Reshaping a nanobody against a DUF507 family protein

The target is a DUF507 family protein from a Chloroflexota bacterium, and the sequence used here may be just one domain of it. The binder is a nanobody of 121 residues. Every structure and every change in binding described here comes from computation, with nothing measured at the bench.

Target sequence: MTYYIKHMDDILDEIGVPPVRAFHVRIDEYIQEILGTRDLDAEEVWKILHPKLQDPEYKKQFTEQLREKWENRDFRNEGLG

Starting nanobody: QVQLVETGGGLVQPGGSLRLSCAASGFTFSDSGMGWARQVPGKGLEWVSYIEDDDPIWYQDSVKGRFTISRDNAKSTVYLQMNSLKPEDTAVYYCATEQYIEEGRGYIFSWGQGTQVTVSS

Computed backbone of the complex, before any changes:
Amino acid sequence: MTYYIKHMDDILDEIGVPPVRAFHVRIDEYIQEILGTRDLDAEEVWKILHPKLQDPEYKKQFTEQLREKWENRDFRNEGLG
Amino acid sequence: QVQLVETGGGLVQPGGSLRLSCAASGFTFSDSGMGWARQVPGKGLEWVSYIEDDDPIWYQDSVKGRFTISRDNAKSTVYLQMNSLKPEDTAVYYCATEQYIEEGRGYIFSWGQGTQVTVSS
């Protein structure tokens, strides 16, 4: 589950991510790409990410990286027939 | 195989109303979130509204108070009631459903063919 993402409402609101389950799964994938991790559960991801977000400069750069991933991938469904 | 068929688009004057319908088949409708996105010609897609299988609802800010999403699980159909339409609402409207992909826990969306909504004097 991706429950840690509810602690990031300020970031998600800034980017314009709808608060829906399917998008949170996708956001978790993007977050793990940014962190260089994979297949971590929510507790493991948050333990890494939460301290980093306490640095305002890291938080700013992280938000822009997440925004770029969200804007460049979420509406391009390669499976449309 | 997933099929989504949108109906209800058309030409309407500013201030008018339309009701979009999306008939779904090929998956367990009651277990899936459903949504509407739109594409202005020459622009990318943007989400308009989404309704989860357990009924949380989201609207983008530009349509709040004017649009209402609903679902009827018995008919496997999702609706978008669009009131107080504006020229900026002109777009192709697509119905979408989340689909679980087999590997990992990722989701993708399956999309309908779209229905044109044109708001013009």

Numbering runs sequentially along each chain and follows no antibody convention. The site begins with a hydrophobic loop of the target, P18, P19 and V20, and continues through the helical residues R21, A22, F23, V25 and R26. From the nanobody's CDR2, W58 rests on the prolines, Y50 on V20, and E52 and D53 pair with R21. From CDR3, E98 meets A22, Y107 lies against V25, and F109 against F23 and R26. The framework adds W47 on F23 and W111 on the target's L80.

Each round mutates the nanobody and compares the result with the working design, meaning the best one so far.

Round 1 changes E to D at position 98 and G to R at position 106, and the variant is predicted to be a better binder than the start. Both sit in CDR3. The shorter acid still lies against the target's A22, and the arginine only grazes E29, as the glycine did. The nanobody's Y50 also picks up A22. These modest differences do not reveal which mutation helps, and both go into the working design.

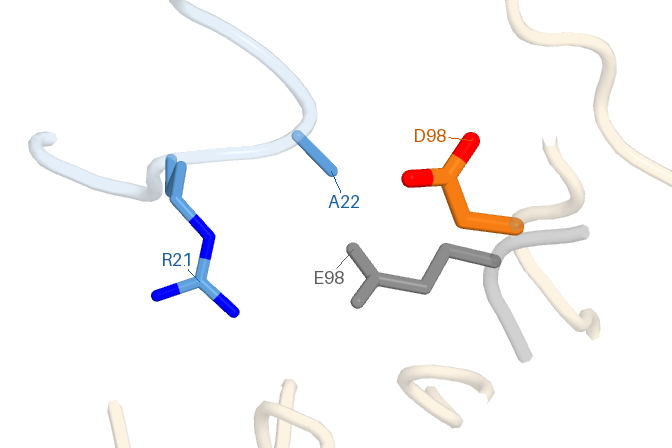
E to D at position 98 near the target's R21 and A22, with the old side chain in gray, the new one in orange and target residues in blue. Each close-up shows one of several predicted models, with close polar atoms joined by dashes; the text counts only contacts that most of the models share.

Round 2 changes W to L at position 58, and the predicted consequence is a large loss of binding. The tryptophan spreads across the target's P18, P19 and V20, whereas the leucine variant cannot be placed reliably. Prolines stack well against aromatic faces, so leucine probably offers too little flat surface.

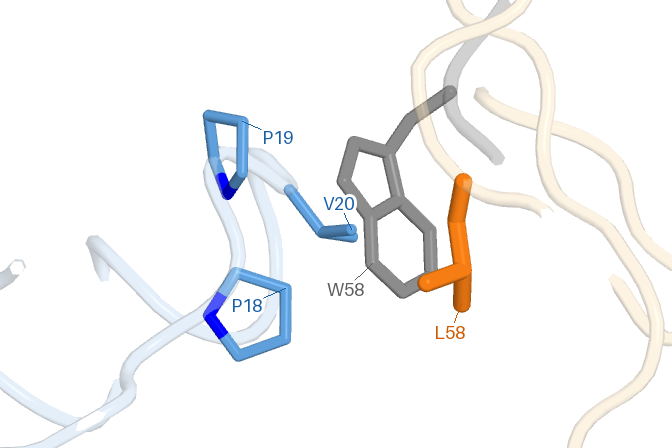
W to L at position 58, with the target's P18, P19 and V20.

Round 3 combines Y to E at position 50 with D to Y at position 98. Judged against the working design, the modelled grip is far looser. Y50 had covered the target's V20 and A22, and D98 had touched A22, but now no convincing complex forms. A charge on that nonpolar patch could be costly, as could extra bulk at 98, and this round cannot separate them.

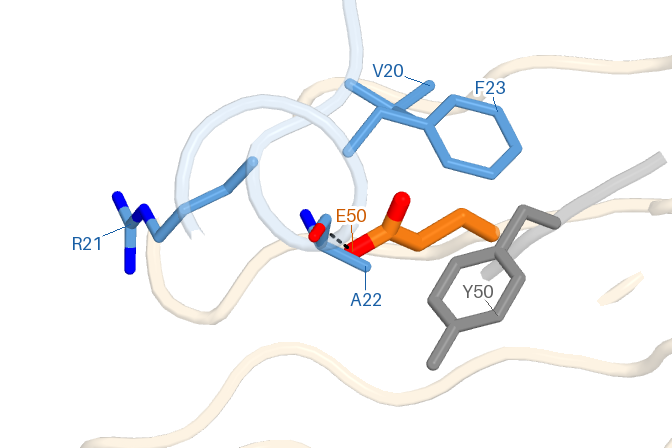
Y to E at position 50, with the target's V20, R21, A22 and F23.

Round 4, F to V at position 109, hurts predicted binding. The phenylalanine lies against the target's F23 and R26, where a ring suits both an aromatic neighbour and an arginine. The valine variant has no dependable placement, plausibly because its short side chain cannot fill that space.

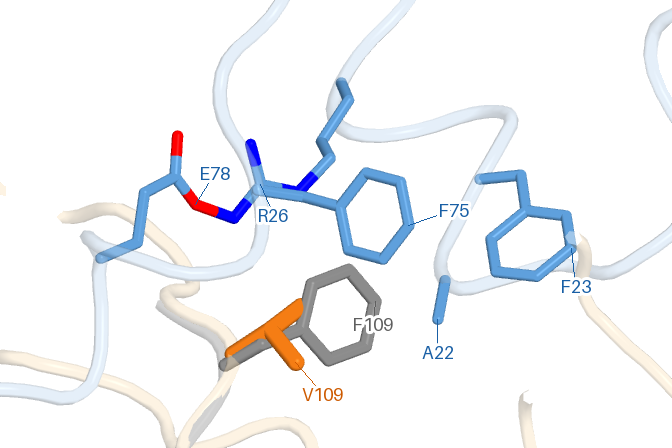
F to V at position 109, overlaid on the earlier design's pose, with the target's A22, F23, R26, F75 and E78.

Round 5 introduces E to I at position 52 together with W to L at position 58, producing a large loss in computed binding. E52 had made a salt bridge with the target's R21 and a hydrogen bond to its backbone, neither of which an isoleucine side chain can supply. The model finds no reliable arrangement, but leucine at 58 did that by itself, so we learn little about position 52.

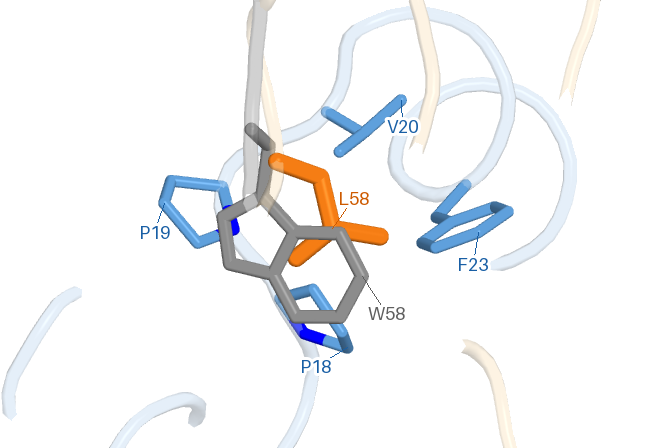
W to L at position 58, overlaid on the earlier design's pose, with the target's P18, P19, V20 and F23.

Round 6 changes G to V at position 104 and I to R at position 108, giving a better predicted binder than the working design. The glycine had no stable contact, and the valine just brushes the target's R38. I108 only skimmed R26 and E78, while the arginine forms a salt bridge with E29 and lies along E78, despite coming close to the positive R26. The nanobody's R106 now rests on E29, near the like-charged R38, and E52 gains a hydrogen bond to the backbone of A22. The new charge pairing is an attractive explanation, though neither mutation is tested alone. Both are kept.

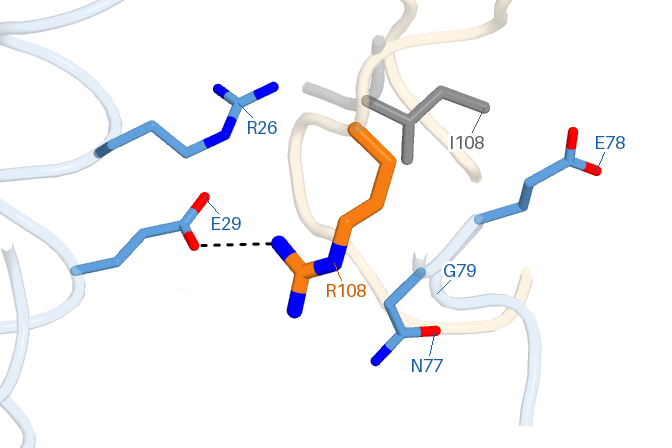
I to R at position 108, with the target's R26, E29, N77, E78 and G79.

Round 7 changes E to Y at position 52, and predicted binding falls steeply. The glutamate had paired with the target's R21 and hydrogen-bonded to the backbone at R21 and A22. Tyrosine hardly reaches R21, the nanobody shifts, D53 and D54 lose their own salt bridges to that arginine, and R108 leaves E78. The carboxylate at 52 seems to position this whole acidic stretch of CDR2.

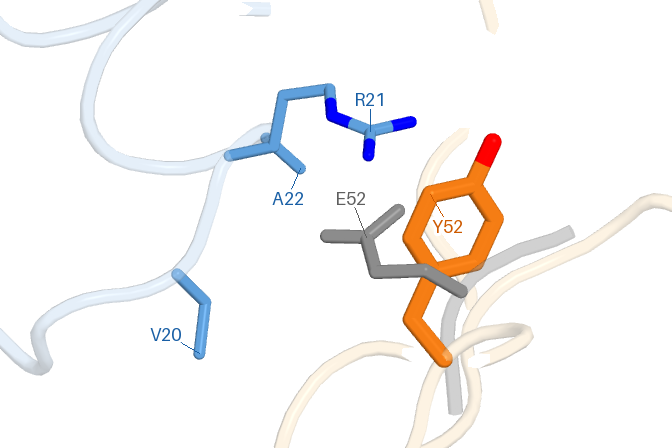
E to Y at position 52, with the target's V20, R21 and A22.

Round 8 changes D to R at position 54, and the modelled grip is about as firm as before. The aspartate's salt bridge with the target's R21 disappears, and the arginine finds no lasting partner. The nanobody's R108 also no longer crowds R26. With E52 and D53 still present, the acid at 54 is presumably dispensable. Nothing is gained, so the working design retains D54.

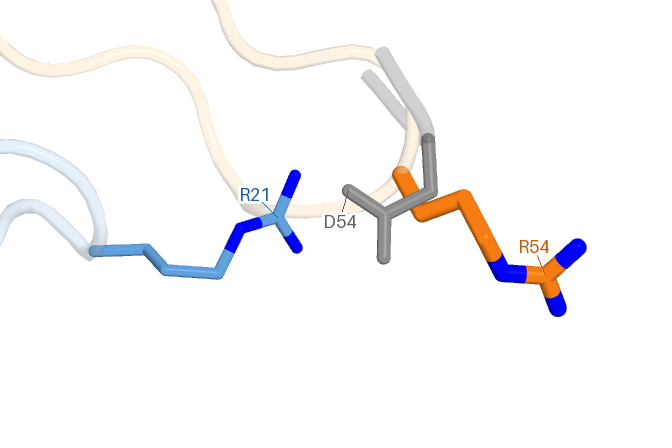
D to R at position 54, with the target's R21.

Round 9 pairs R to L at position 106 with F to L at position 109, and this badly hurts predicted binding. In the working design, R106 lies on the target's E29 and R38 and makes a salt bridge with D39, while F109 covers A22, F23 and R26. The variant cannot be docked with confidence. CDR3 has given up both a charge and a ring, and either could matter.

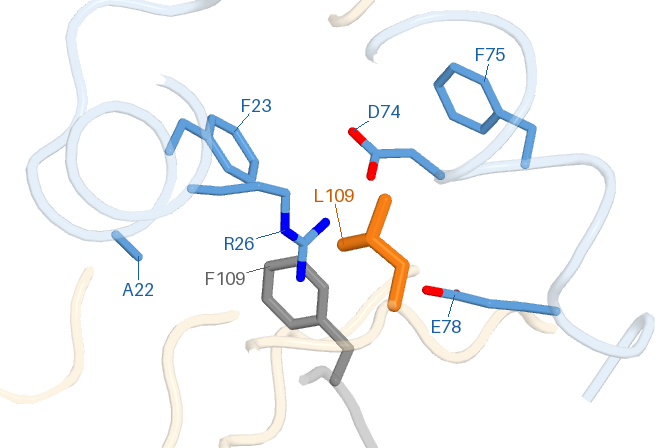
F to L at position 109, with the target's A22, F23, R26, D74, F75 and E78.

Round 10 introduces D to S at position 54 and W to F at position 58, producing a large computed loss. No trustworthy complex emerges to show what becomes of D54's bond to the target's R21 or W58's cover of P18, P19 and V20. Since position 54 tolerated a charge reversal, suspicion falls on the smaller ring at 58, although the pair does not prove it.

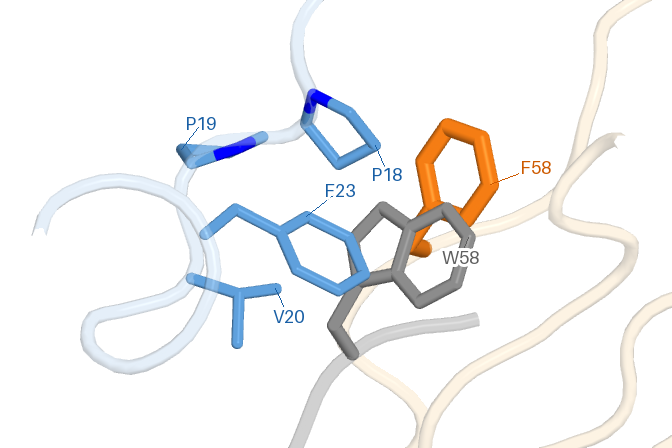
W to F at position 58, with the target's P18, P19, V20 and F23.

Round 11 changes D to W at position 53 and Y to Q at position 107, and the variant is expected to bind worse than the working design. The tryptophan makes no consistent contact where the aspartate had paired with the target's R21. The glutamine preserves the main-chain hydrogen bond to R26 but gives up the tyrosine's contact with V25. Either loss, or both, could be responsible.

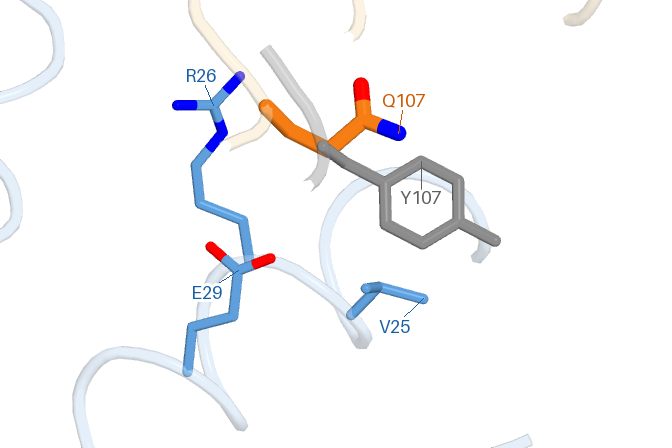
Y to Q at position 107, with the target's V25, R26 and E29.

Round 12 changes R to G at position 105 and R to V at position 108, with a loss of predicted binding as the result. R105's salt bridge to the target's D39 vanishes. V108 merely grazes R26 and R73, where the arginine had engaged E29 and E78. The neighbouring R106 loses its bridge to D39 as well. Together these suggest that the acidic side of the site favors a positively charged CDR3.

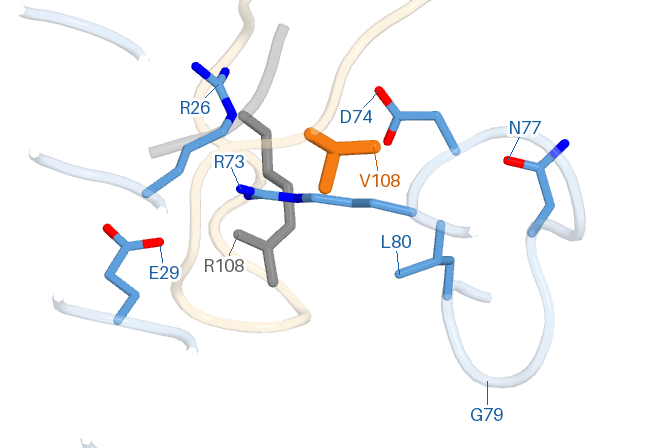
R to V at position 108, with the target's R26, E29, R73, D74, N77, G79 and L80.

Round 13 changes R to F at position 106, and the modelled grip loosens. Phenylalanine still leans on the target's E29 but loses the contact with R38 and the salt bridge to D39, while the nanobody's R108 ends up near the positive R73. The arginine's pairing with D39 apparently outweighs any repulsion from R38.

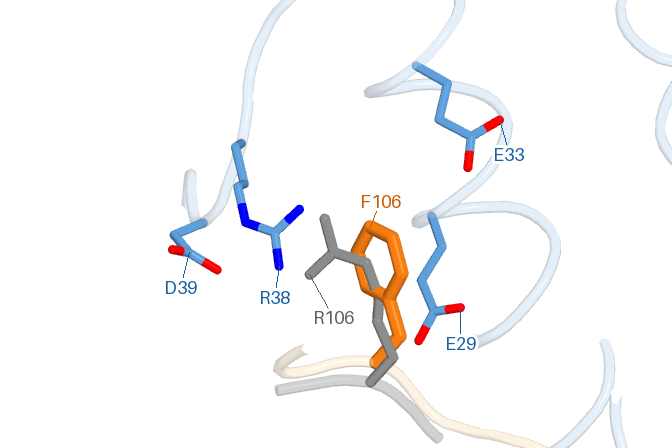
R to F at position 106, with the target's E29, E33, R38 and D39.

Round 14 tries F to L at position 109 alone, which hurts predicted binding. The leucine keeps the target's R26, reaches D74 and E78, and makes a main-chain hydrogen bond to E78. However, it leaves A22 and F23, and the nanobody's D98 also comes off A22. As with valine, an aliphatic side chain seems a poor substitute for the ring. The drop is milder than in round 9, suggesting that leucine at 106 contributed there.

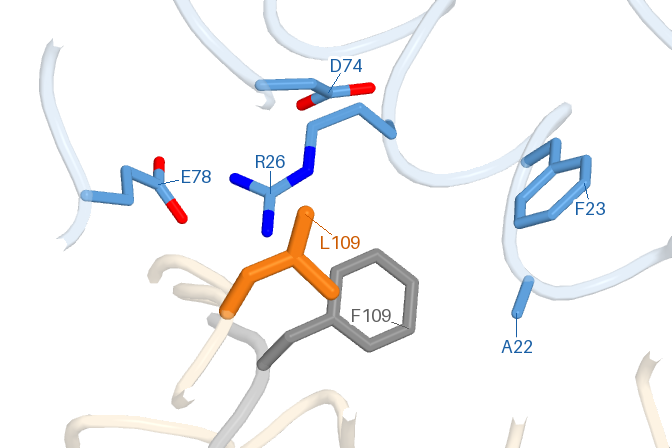
F to L at position 109, with the target's A22, F23, R26, D74 and E78.

Round 15 introduces D to Y at position 98 alone, producing a loss in computed binding. In the current working design, the aspartate touches the target's A22 and makes a salt bridge with R26. Tyrosine contacts A22, F23 and R26, but the bridge goes and the nanobody moves. E52 loses its hydrogen bond to A22, and R105 and R106 let go of D39. The bulkier residue seems to buy local contact at the expense of the overall fit.

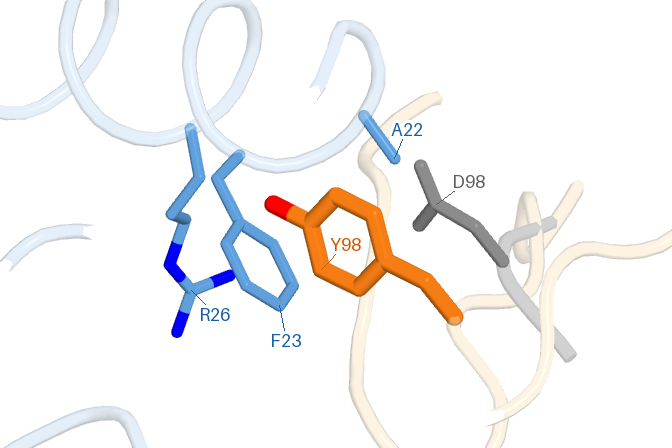
D to Y at position 98, with the target's A22, F23 and R26.

Round 16 changes Y to L at position 107, giving a much worse predicted binder. Like glutamine, leucine retains the main-chain bond to the target's R26 and loses V25. The nanobody shifts, separating D98 from A22, R106 from D39 and R108 from E78. The ring against V25 may help seat CDR3, though the contacts do not explain why leucine fares worse than the glutamine pair.

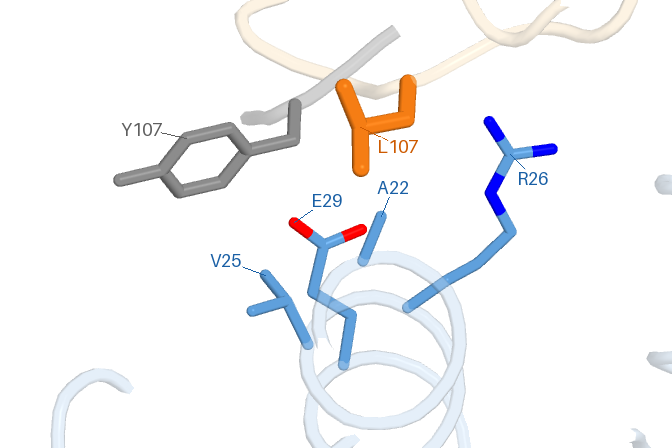
Y to L at position 107, with the target's A22, V25, R26 and E29.

Round 17 changes Y to L at position 50, and the predicted consequence is a large gain. Tyrosine lay on the target's V20 and A22, whereas leucine fits against V20 and F23. In CDR3, R106 gains a salt bridge with E29, R108 hydrogen-bonds to the backbone of G79 and no longer crowds R26, and F109 makes a main-chain bond to E78. W58 gives up P19 and F109 gives up F23. A compact, wholly nonpolar side chain probably suits this hydrophobic patch and lets the rest settle more favorably. L50 joins the working design.

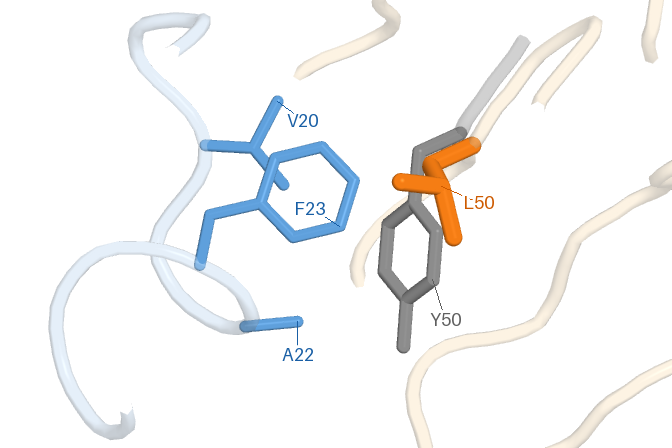
Y to L at position 50, with the target's V20, A22 and F23.

Round 18 combines L to H at position 50 with Y to W at position 107, and the modelled grip is far looser. Histidine keeps the target's V20 but not F23, which F109 touches again. Tryptophan preserves the contacts with V25 and R26 and adds a main-chain bond to E29. Meanwhile E52 loses its hydrogen bonds to the backbone of R21 and A22, and D53 its salt bridge. This disruption in CDR2 would fit trouble from a polar ring at 50, but the larger ring at 107 cannot be cleared.

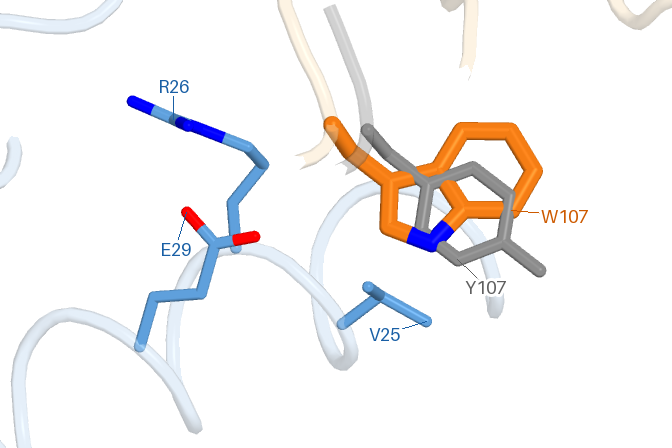
Y to W at position 107, with the target's V25, R26 and E29.

The best design overall is the one from round 17, carrying L50, D98, V104, R106 and R108. It is predicted to bind far better than the start, and its interface is modelled with confidence.

Final nanobody: QVQLVETGGGLVQPGGSLRLSCAASGFTFSDSGMGWARQVPGKGLEWVSLIEDDDPIWYQDSVKGRFTISRDNAKSTVYLQMNSLKPEDTAVYYCATDQYIEEVRRYRFSWGQGTQVTVSS

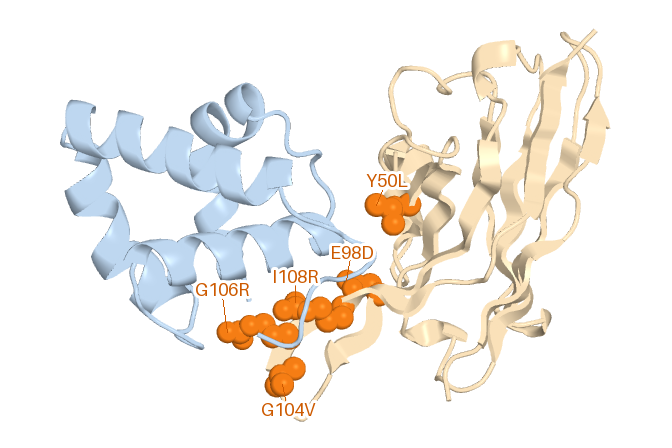
The whole final complex, with the target in pale blue, the nanobody in pale orange and side chains that differ from the start as orange spheres.

For this target, the predictions favor a hydrophobic centre with matched charges on either side. At the centre, the nanobody does best with leucine at 50 against the target's V20 and F23, tryptophan at 58 on P18 and V20, tyrosine at 107 on V25, and phenylalanine at 109 against A22, R26 and F75. The framework residues L45, W47, Y94 and W111, never varied here, extend the interface over the target's F23, F75 and R76.

The target's arginines favor acids on the nanobody: glutamate at 52 for R21, supported by D53, and a small aspartate at 98 for R26, with position 54 more forgiving. The target's E29 and D39 favor arginines at 105, 106 and 108, although only 106 was probed alone. The predictions argue against shrinking the aromatics at 58, 107 or 109, putting bulky rings at 52 or 98, or removing those CDR3 charges. More tentatively, since the evidence comes from paired mutations, they also discourage a charged or polar side chain at 50.